Biochemist: Which surface of the target does this minibinder cover?

Structural biologist: A mostly helical face of a Formosa sensor of an ECF-type sigma factor, where hydrophobic patches lie among many charged side chains. All structures and outcomes here are computed, so experiments might tell a different story.

Biochemist: The target's sequence is: MKIRYIILLFTLFTVNIFAQTKDEKIETLKIAYITEKLNLSKTEAQNFWQIYNAFEEKNDAIRDEMRARRKNTDLEALSEAEAKKLLSDMLKSNDERHQLFNKYMADLKATLPAKKIIILKKTEEEFRRKIIEEYKKRHQNDKK

The starting binder, our first incumbent, is: MTEEEIFSAVANGDSGFSSEEIIDFVLDEIEKNPELLLYVVPDPSGDDDEDDELVEEAKELIES

Predicted structure:
């Protein structure tokens, strides 16, 4: 029990640190960018980070499940019984995402002015666009 | 920028850096590990198909 669980715990801890460090650093910089662009107060920024990370984590899990379902489906081989189950699963996933988004909006509304929530979507689009554009600029000289 | 500086910036709600400087910090991290470009692209409230297209574009940029 003791050595086996210590090795398993160390393995889980190592995996979490690696994934957490990479995701956490970029995610933290993204939240810092949003904080500056929306001029969030200290309280708004701290509450926003917790709400945003919780939503993003759950939303990504649902999107990954939905993508895996599409990748693993052979439309030519699909039986009617399999199709009915697939449709049911798709409806459950859509409902789950809808409920998650509603909770996310409710949580944001409790801490941010509605105007800042509306602008948040545009700010997220700006962040990824600027990163892609500036990455291309830094590597312009590589396209010989 | 260190992890501690990044966490302090978010925790205090005022990084002391402009949005342009923060973009440069993100790019500096991506230069260290280009796979991080794939992490930046998804928009949690965006269109899944649009995100998938941008991820493929990012993969091509990393490979170039």
């Amino acid at each position: 029990m003791k050595i086996r669980y210590i090795i398993l715990l160390f393995t889980l801890f190592t995996v979490n640190i690696f994934a957490q460090t990479k995701d956490e650093k970029i995610e933290t910089l993204k939240i810092a960018y949003i904080t500056e662009k929306l001029n969030l107060s200290k309280t708004e920024a701290q509450n926003f980070w917790q709400i945003y990370n919780a939503f993003e984590e759950k939303n990504d899990a649902i999107r990954d499940e939905m993508r895996a379902r599409r990748k693993n489906t052979d439309l030519e081989a699909l039986s009617e019984a399999e199709a009915k189950k697939l449709l049911s699963d798709m409806l459950k996933s859509n409902d789950e995402r809808h409920q998650l988004f509603n909770k996310y909006m409710a949580d944001l509304k409790a801490t941010l002015p509605a105007k800042k929530i509306i602008i948040l979507k545009k700010t997220e689009e700006e962040f990824r666009r600027k990163i892609i554009e500036e990455y291309k600029k830094r590597h312009q000289n590589d396209k010989k | 920028m260190t992890e501690e500086e990044i966490f302090s910036a978010v925790a205090n709600g005022d990084s002391g850096f402009s949005s342009e400087e923060i973009i440069d910090f993100v790019l500096d991290e991506i230069e260290k590990n280009p796979e991080l470009l794939l992490y930046v692209v998804p928009d949690p409230s965006g269109d899944d198909d649009e995100d998938d297209e941008l991820v493929e574009e990012a993969k091509e940029l990393i490979e170039s």

Round 1 makes V41L in helix 3 and E57D in helix 4. What happens?

Structural biologist: The pair is predicted to be harmful. Leucine only grazes the target's Arg128 and Ile132, losing valine's backbone hydrogen bond and packing there. Asp57 keeps the salt bridge to target Lys136, so I suspect the leucine, though neither mutation is isolated.

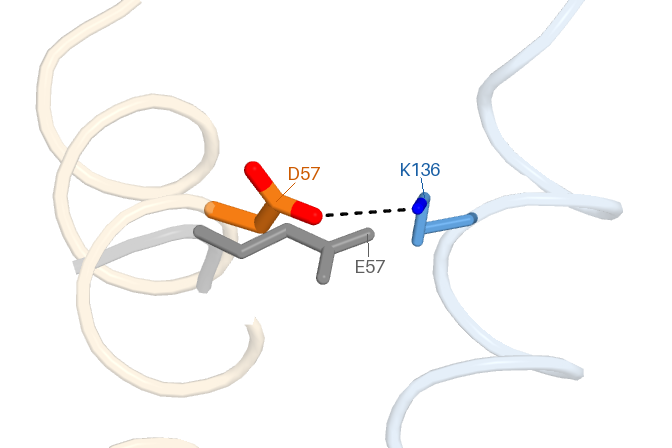
E57D near target Lys136, with the old binder overlaid on the new pose; old side chains are gray, new ones orange and target residues blue. Each close-up shows one of several predicted models, with close polar atoms joined by dashes; the text counts only contacts that most of the models share.

Biochemist: Round 2 brings M1L and P44R, both outside the helices.

Structural biologist: They are predicted to be harmless, without improving on the incumbent. Arg44 trades proline's packing against target Phe55 and Glu56 for salt bridges to Glu27, Glu56 and Asp60, but sits near the positive Lys30. Those effects may cancel. Leu1 merely brushes target Lys25.

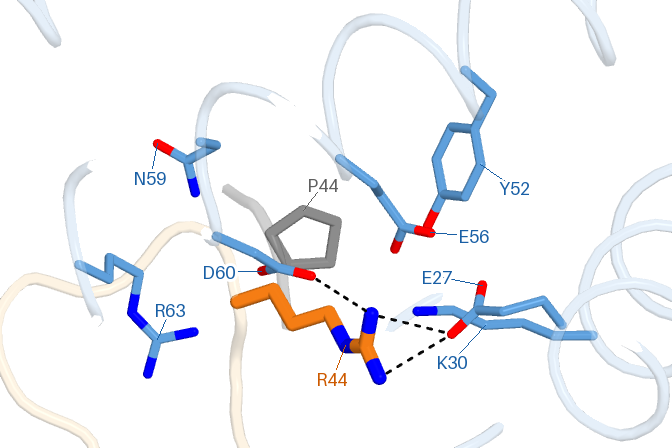
P44R among target Glu27, Lys30, Glu56 and Asp60.

Biochemist: What about I6E, I22L, L27K and E57N in round 3?

Structural biologist: They are expected to reduce affinity sharply, and the binder can no longer be placed reliably. Ile6 had rested on target Thr28 and Leu29, and Leu27 on Ile131 and Tyr135. Putting charges on these largely hydrophobic surfaces is a plausible cause, but four mutations share the blame.

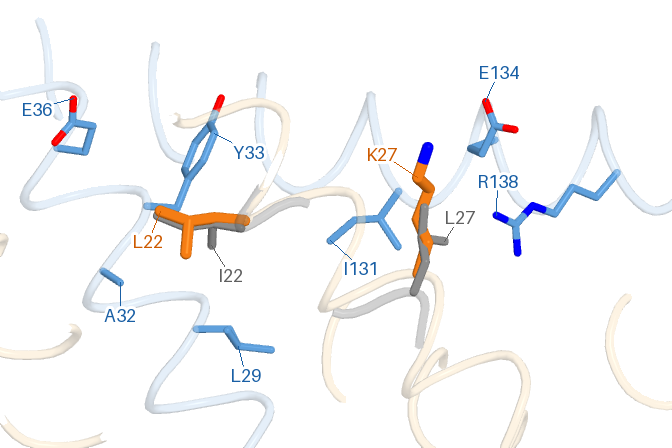
I22L and L27K with target Leu29, Tyr33, Ile131 and Arg138.

Biochemist: Round 4 changes helix 4 with D48A and E57K.

Structural biologist: The prediction is that they are harmless, and the incumbent stays. Salt bridges to target Arg97 and Lys136 both disappear, suggesting they contribute little. Exposed ion pairs often do, because water competes for the charges.

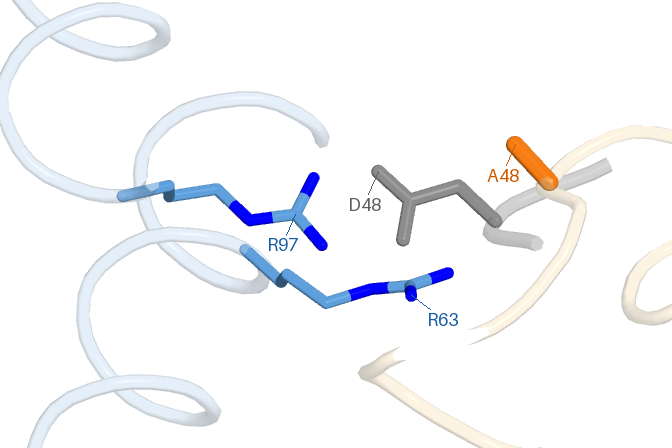
D48A beside target Arg63 and Arg97.

Biochemist: And D28Q with V40A in round 5?

Structural biologist: Expected affinity hardly moves, so neither is kept. Gln28 loses the salt bridge to target Arg138, and Ala40 withdraws from Phe127, Arg128 and Ile131. New salt bridges from the binder's Asp49 and Asp52 may compensate.

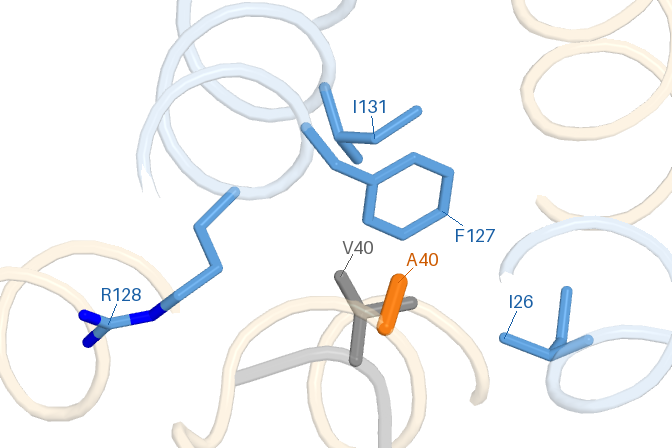
V40A facing target Ile26, Phe127, Arg128 and Ile131.

Biochemist: Round 6 combines L27R, E29W, P44Y and S45E.

Structural biologist: That set is predicted to be very harmful, leaving no trustworthy binding geometry. It puts a charge in place of the well-packed Leu27, removes Glu29's salt bridge to target Lys25, and adds bulk and charge to the loop near target Phe55. Any of these could matter.

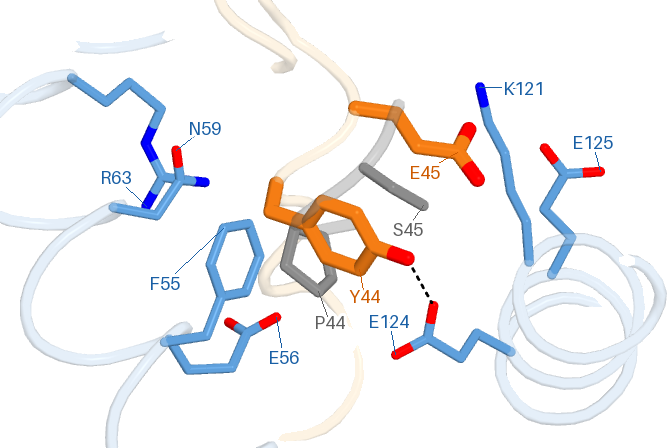
P44Y and S45E near target Phe55, Glu56, Lys121 and Glu124.

Biochemist: How does L54W, in helix 4, fare in round 7?

Structural biologist: It is predicted to be harmless, but is not adopted. Tryptophan reaches target Ile132 as well as the Arg128 that leucine touched. Meanwhile, the binder's Ile6 loses target Thr28 and Leu29, perhaps offsetting the gain.

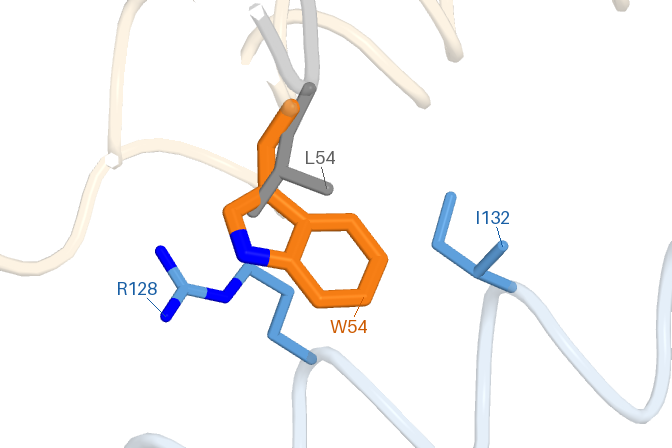
L54W with target Arg128 and Ile132.

Biochemist: Round 8 is E3N, in helix 1.

Structural biologist: No real change in affinity is expected, and the incumbent stands. Glutamate lay against target Lys25, which the shorter asparagine scarcely reaches, so that contact seems dispensable.

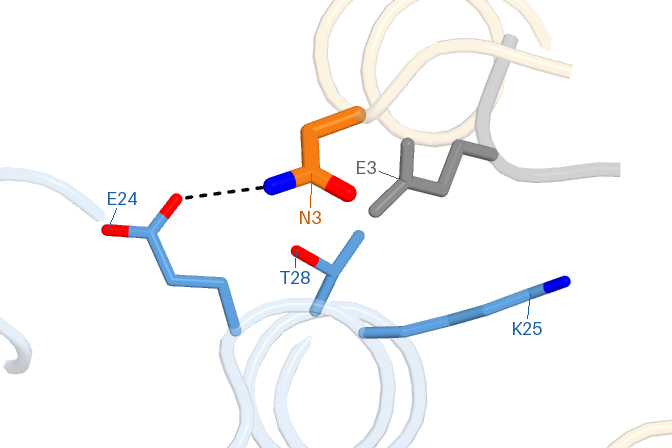
E3N near target Glu24, Lys25 and Thr28, with the old binder overlaid on the new pose.

Biochemist: Round 9 introduces two acids, N12D and N33D.

Structural biologist: Both together are predicted to be harmless, and neither carries forward. Asp33 gains a salt bridge to target Lys22, while Asp12, like the asparagine, only skims Lys42. Helix 1 also sheds contacts with target Lys25, Leu29 and Gln46, which may explain the lack of benefit.

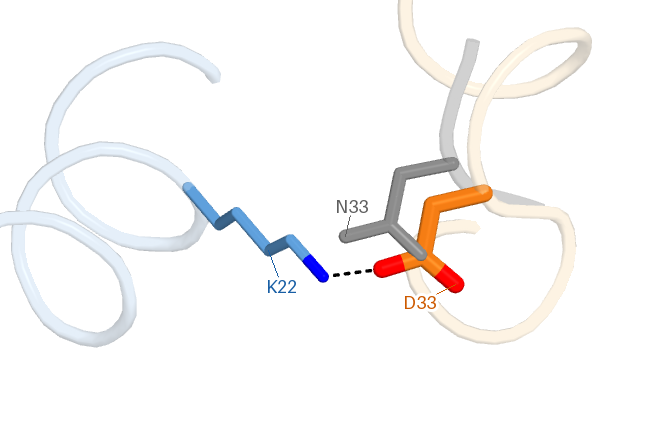
N33D beside target Lys22.

Biochemist: And two tyrosines, N12Y and I30Y, in round 10?

Structural biologist: A large reduction in affinity is expected, with no dependable pose. Asn12 was peripheral, whereas Ile30 sat against target Tyr135. A ring may be too bulky there, though the pair cannot be separated.

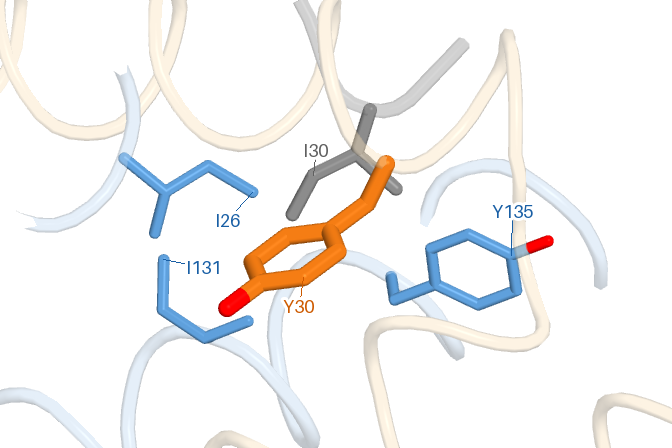
I30Y with target Ile26, Ile131 and Tyr135.

Biochemist: Round 11 makes E3A, I23V, D24Q and L54F.

Structural biologist: This combination is predicted to be helpful and becomes the incumbent. Ala3 touches target Thr28 and Leu29 as well as Lys25, and the binder's Phe7 gains Ile31, Ala32 and Ala45, although Ile6 and Val10 lose some packing. Val23 exchanges target Phe127 for Glu134. Gln24 replaces a salt bridge to target Arg138 with hydrogen bonds to both Arg138 and Glu134, since an amide can donate and accept. Phe54 adds target Ile132. No single mutation can claim the gain.

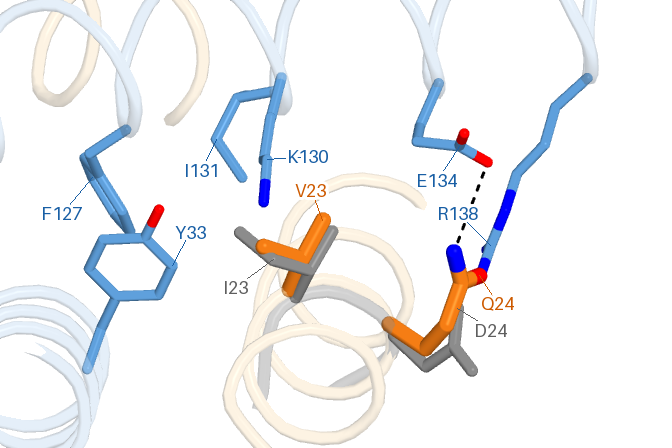
I23V and D24Q with target Tyr33, Lys130, Ile131, Glu134 and Arg138.

Biochemist: Round 12 adds I6M, P44V, D48E and S64I to that design.

Structural biologist: These are expected to reduce affinity, so they are dropped. Met6, Val44 and Glu48 keep most of their predecessors' contacts, and position 64 had almost none, so local contacts explain little. The binder's Ala3 and Phe7 do lose packing on target Leu29, Ile31 and Ala32, hinting that helix 1 sits less well.

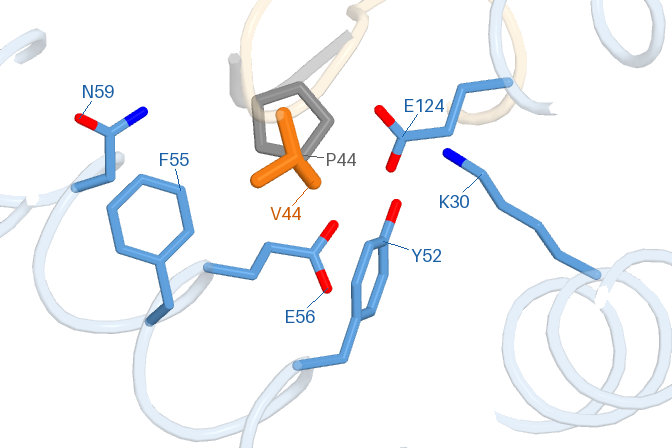
P44V against target Tyr52, Phe55, Glu56 and Asn59.

Biochemist: Round 13 tries V40A alone.

Structural biologist: It is expected to enhance affinity, and joins the incumbent. Alanine gives up most of valine's packing on target Ile26, Phe127 and Ile131, but the binder's Pro42 gains a backbone hydrogen bond to Lys30, and Asp43 settles against Arg128. A smaller side chain may let the loop seat better. In round 5, D28Q or the different background could have masked that benefit.

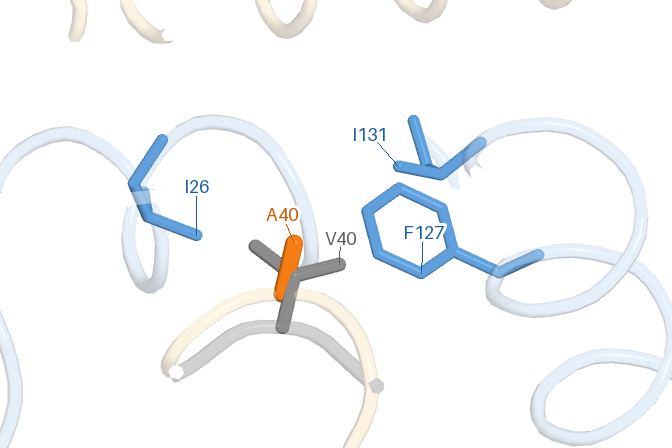
V40A near target Ile26, Phe127 and Ile131.

Biochemist: What do F25Y and L27Y do to helix 2 in round 14?

Structural biologist: They are predicted to be harmful. Tyr25 keeps phenylalanine's contact with target Leu29. Tyr27 gains a hydrogen bond to target His139 but leaves Ile131, and the binder's Asp28 loses its bridge to Arg138. The ring probably fits less well than leucine, though it is never tested alone.

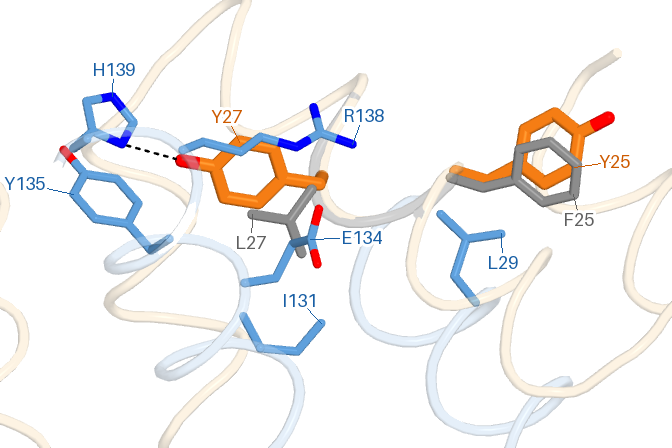
F25Y and L27Y with target Leu29, Ile131, Tyr135, Arg138 and His139.

Biochemist: Round 15 pairs D51N with E57D.

Structural biologist: The prediction is that they are helpful, and both enter the incumbent. Asn51 swaps salt bridges to target Arg63 and Arg128 for a hydrogen bond to Arg128, and Asp57 lets go of Lys136. However, the binder's Val41 gains packing and a backbone hydrogen bond with Arg128, and Asp43 pairs with target Lys30. Removing a charge from this acid-rich stretch may let it settle, but the credit is shared.

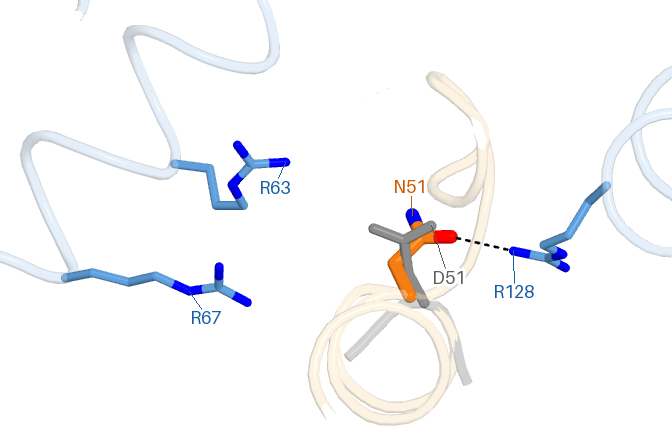
D51N among target Arg63, Arg67 and Arg128.

Biochemist: Round 16 has V26F, E31S, D43Y and I62W.

Structural biologist: Together they are predicted to be severely harmful. Tyr43 forfeits aspartate's salt bridges to target Lys30 and Arg128, and Ser31 hydrogen bonds to Arg138 instead of His139. Phe26 touches more of the target, adding Ile26 and Lys30, but may crowd the site. Trp62 stays marginal. The culprit is uncertain.

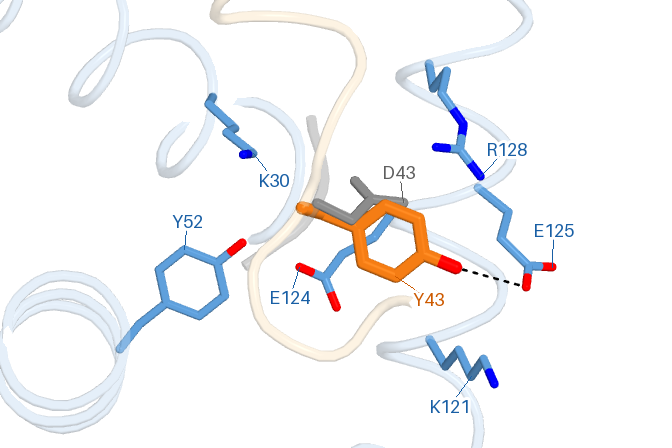
D43Y with target Lys30, Glu124, Glu125 and Arg128.

Biochemist: How about V26T in round 17?

Structural biologist: That is predicted to be harmless, and valine stays. Threonine has a similar branched shape and keeps target Leu29 and Ile131, though it loses Phe127. A hydroxyl seems tolerable at this size.

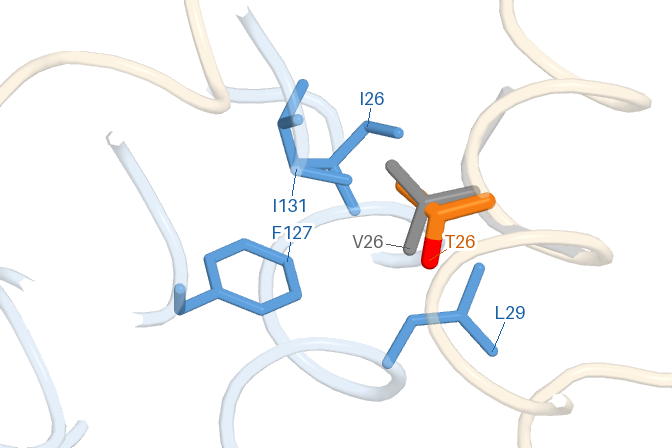
V26T facing target Leu29, Phe127 and Ile131.

Biochemist: Round 18 is Y39K, in helix 3.

Structural biologist: Affinity is expected to stay about level, so the incumbent holds. Tyrosine had only faint contact with target Asp23 and Ile26. Lysine forms a salt bridge to Asp23, but the binder's Pro42 loses its hydrogen bond to Lys30, possibly an even trade.

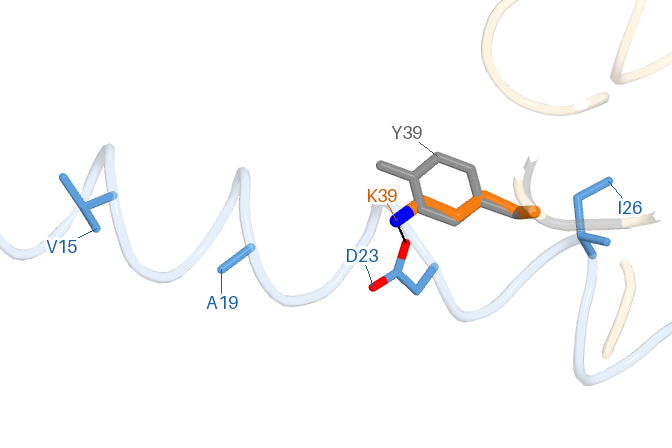
Y39K near target Asp23 and Ile26.

Biochemist: Which design comes out best overall?

Structural biologist: The round 15 design, carrying E3A, I23V, D24Q, V40A, D51N, L54F and E57D. It is predicted to bind far better than the start, with a confidently modelled interface.

Its sequence is: MTAEEIFSAVANGDSGFSSEEIVQFVLDEIEKNPELLLYAVPDPSGDDDENDEFVEDAKELIES

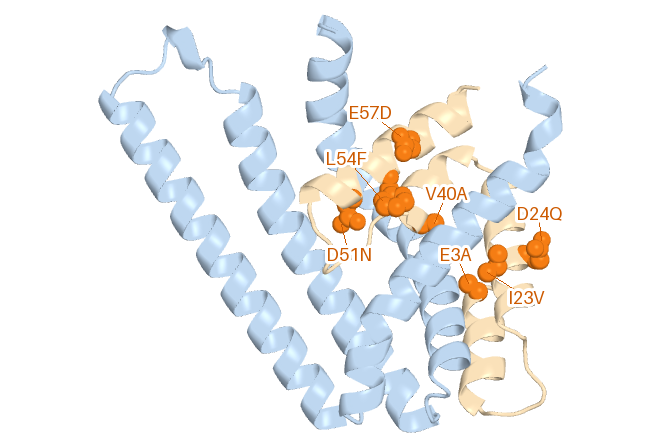
The whole final complex, with the target pale blue, the binder pale orange and side chains that differ from the start as orange spheres.

Biochemist: So what does this target want from a binder?

Structural biologist: The predictions favor a hydrophobic face with compact side chains. The binder's Ala3, Ile6, Phe7, Ile22 and Phe25 cover the target around Leu29 and Ala32. The aliphatic Val23, Val26, Leu27 and Ile30 cover target Tyr33, Phe127, Ile131 and Tyr135, while Val41 and Phe54 meet Arg128 and Ile132. Position 40 does better with alanine than valine, the only gain traced to one mutation.

Around that face, the best design places amides at 24, between target Glu134 and Arg138, and at 51, beside Arg128. It keeps an acid at 43 for target Lys30 and Arg128, and Pro44 against Tyr52 and Phe55.

The predictions argue against charges at binder positions 6 and 27 and rings at 26, 27, 30 and 43, though all of these came with other mutations. They also give little reason to chase peripheral salt bridges, since designs that added them at 33, 39 or 44 gained nothing.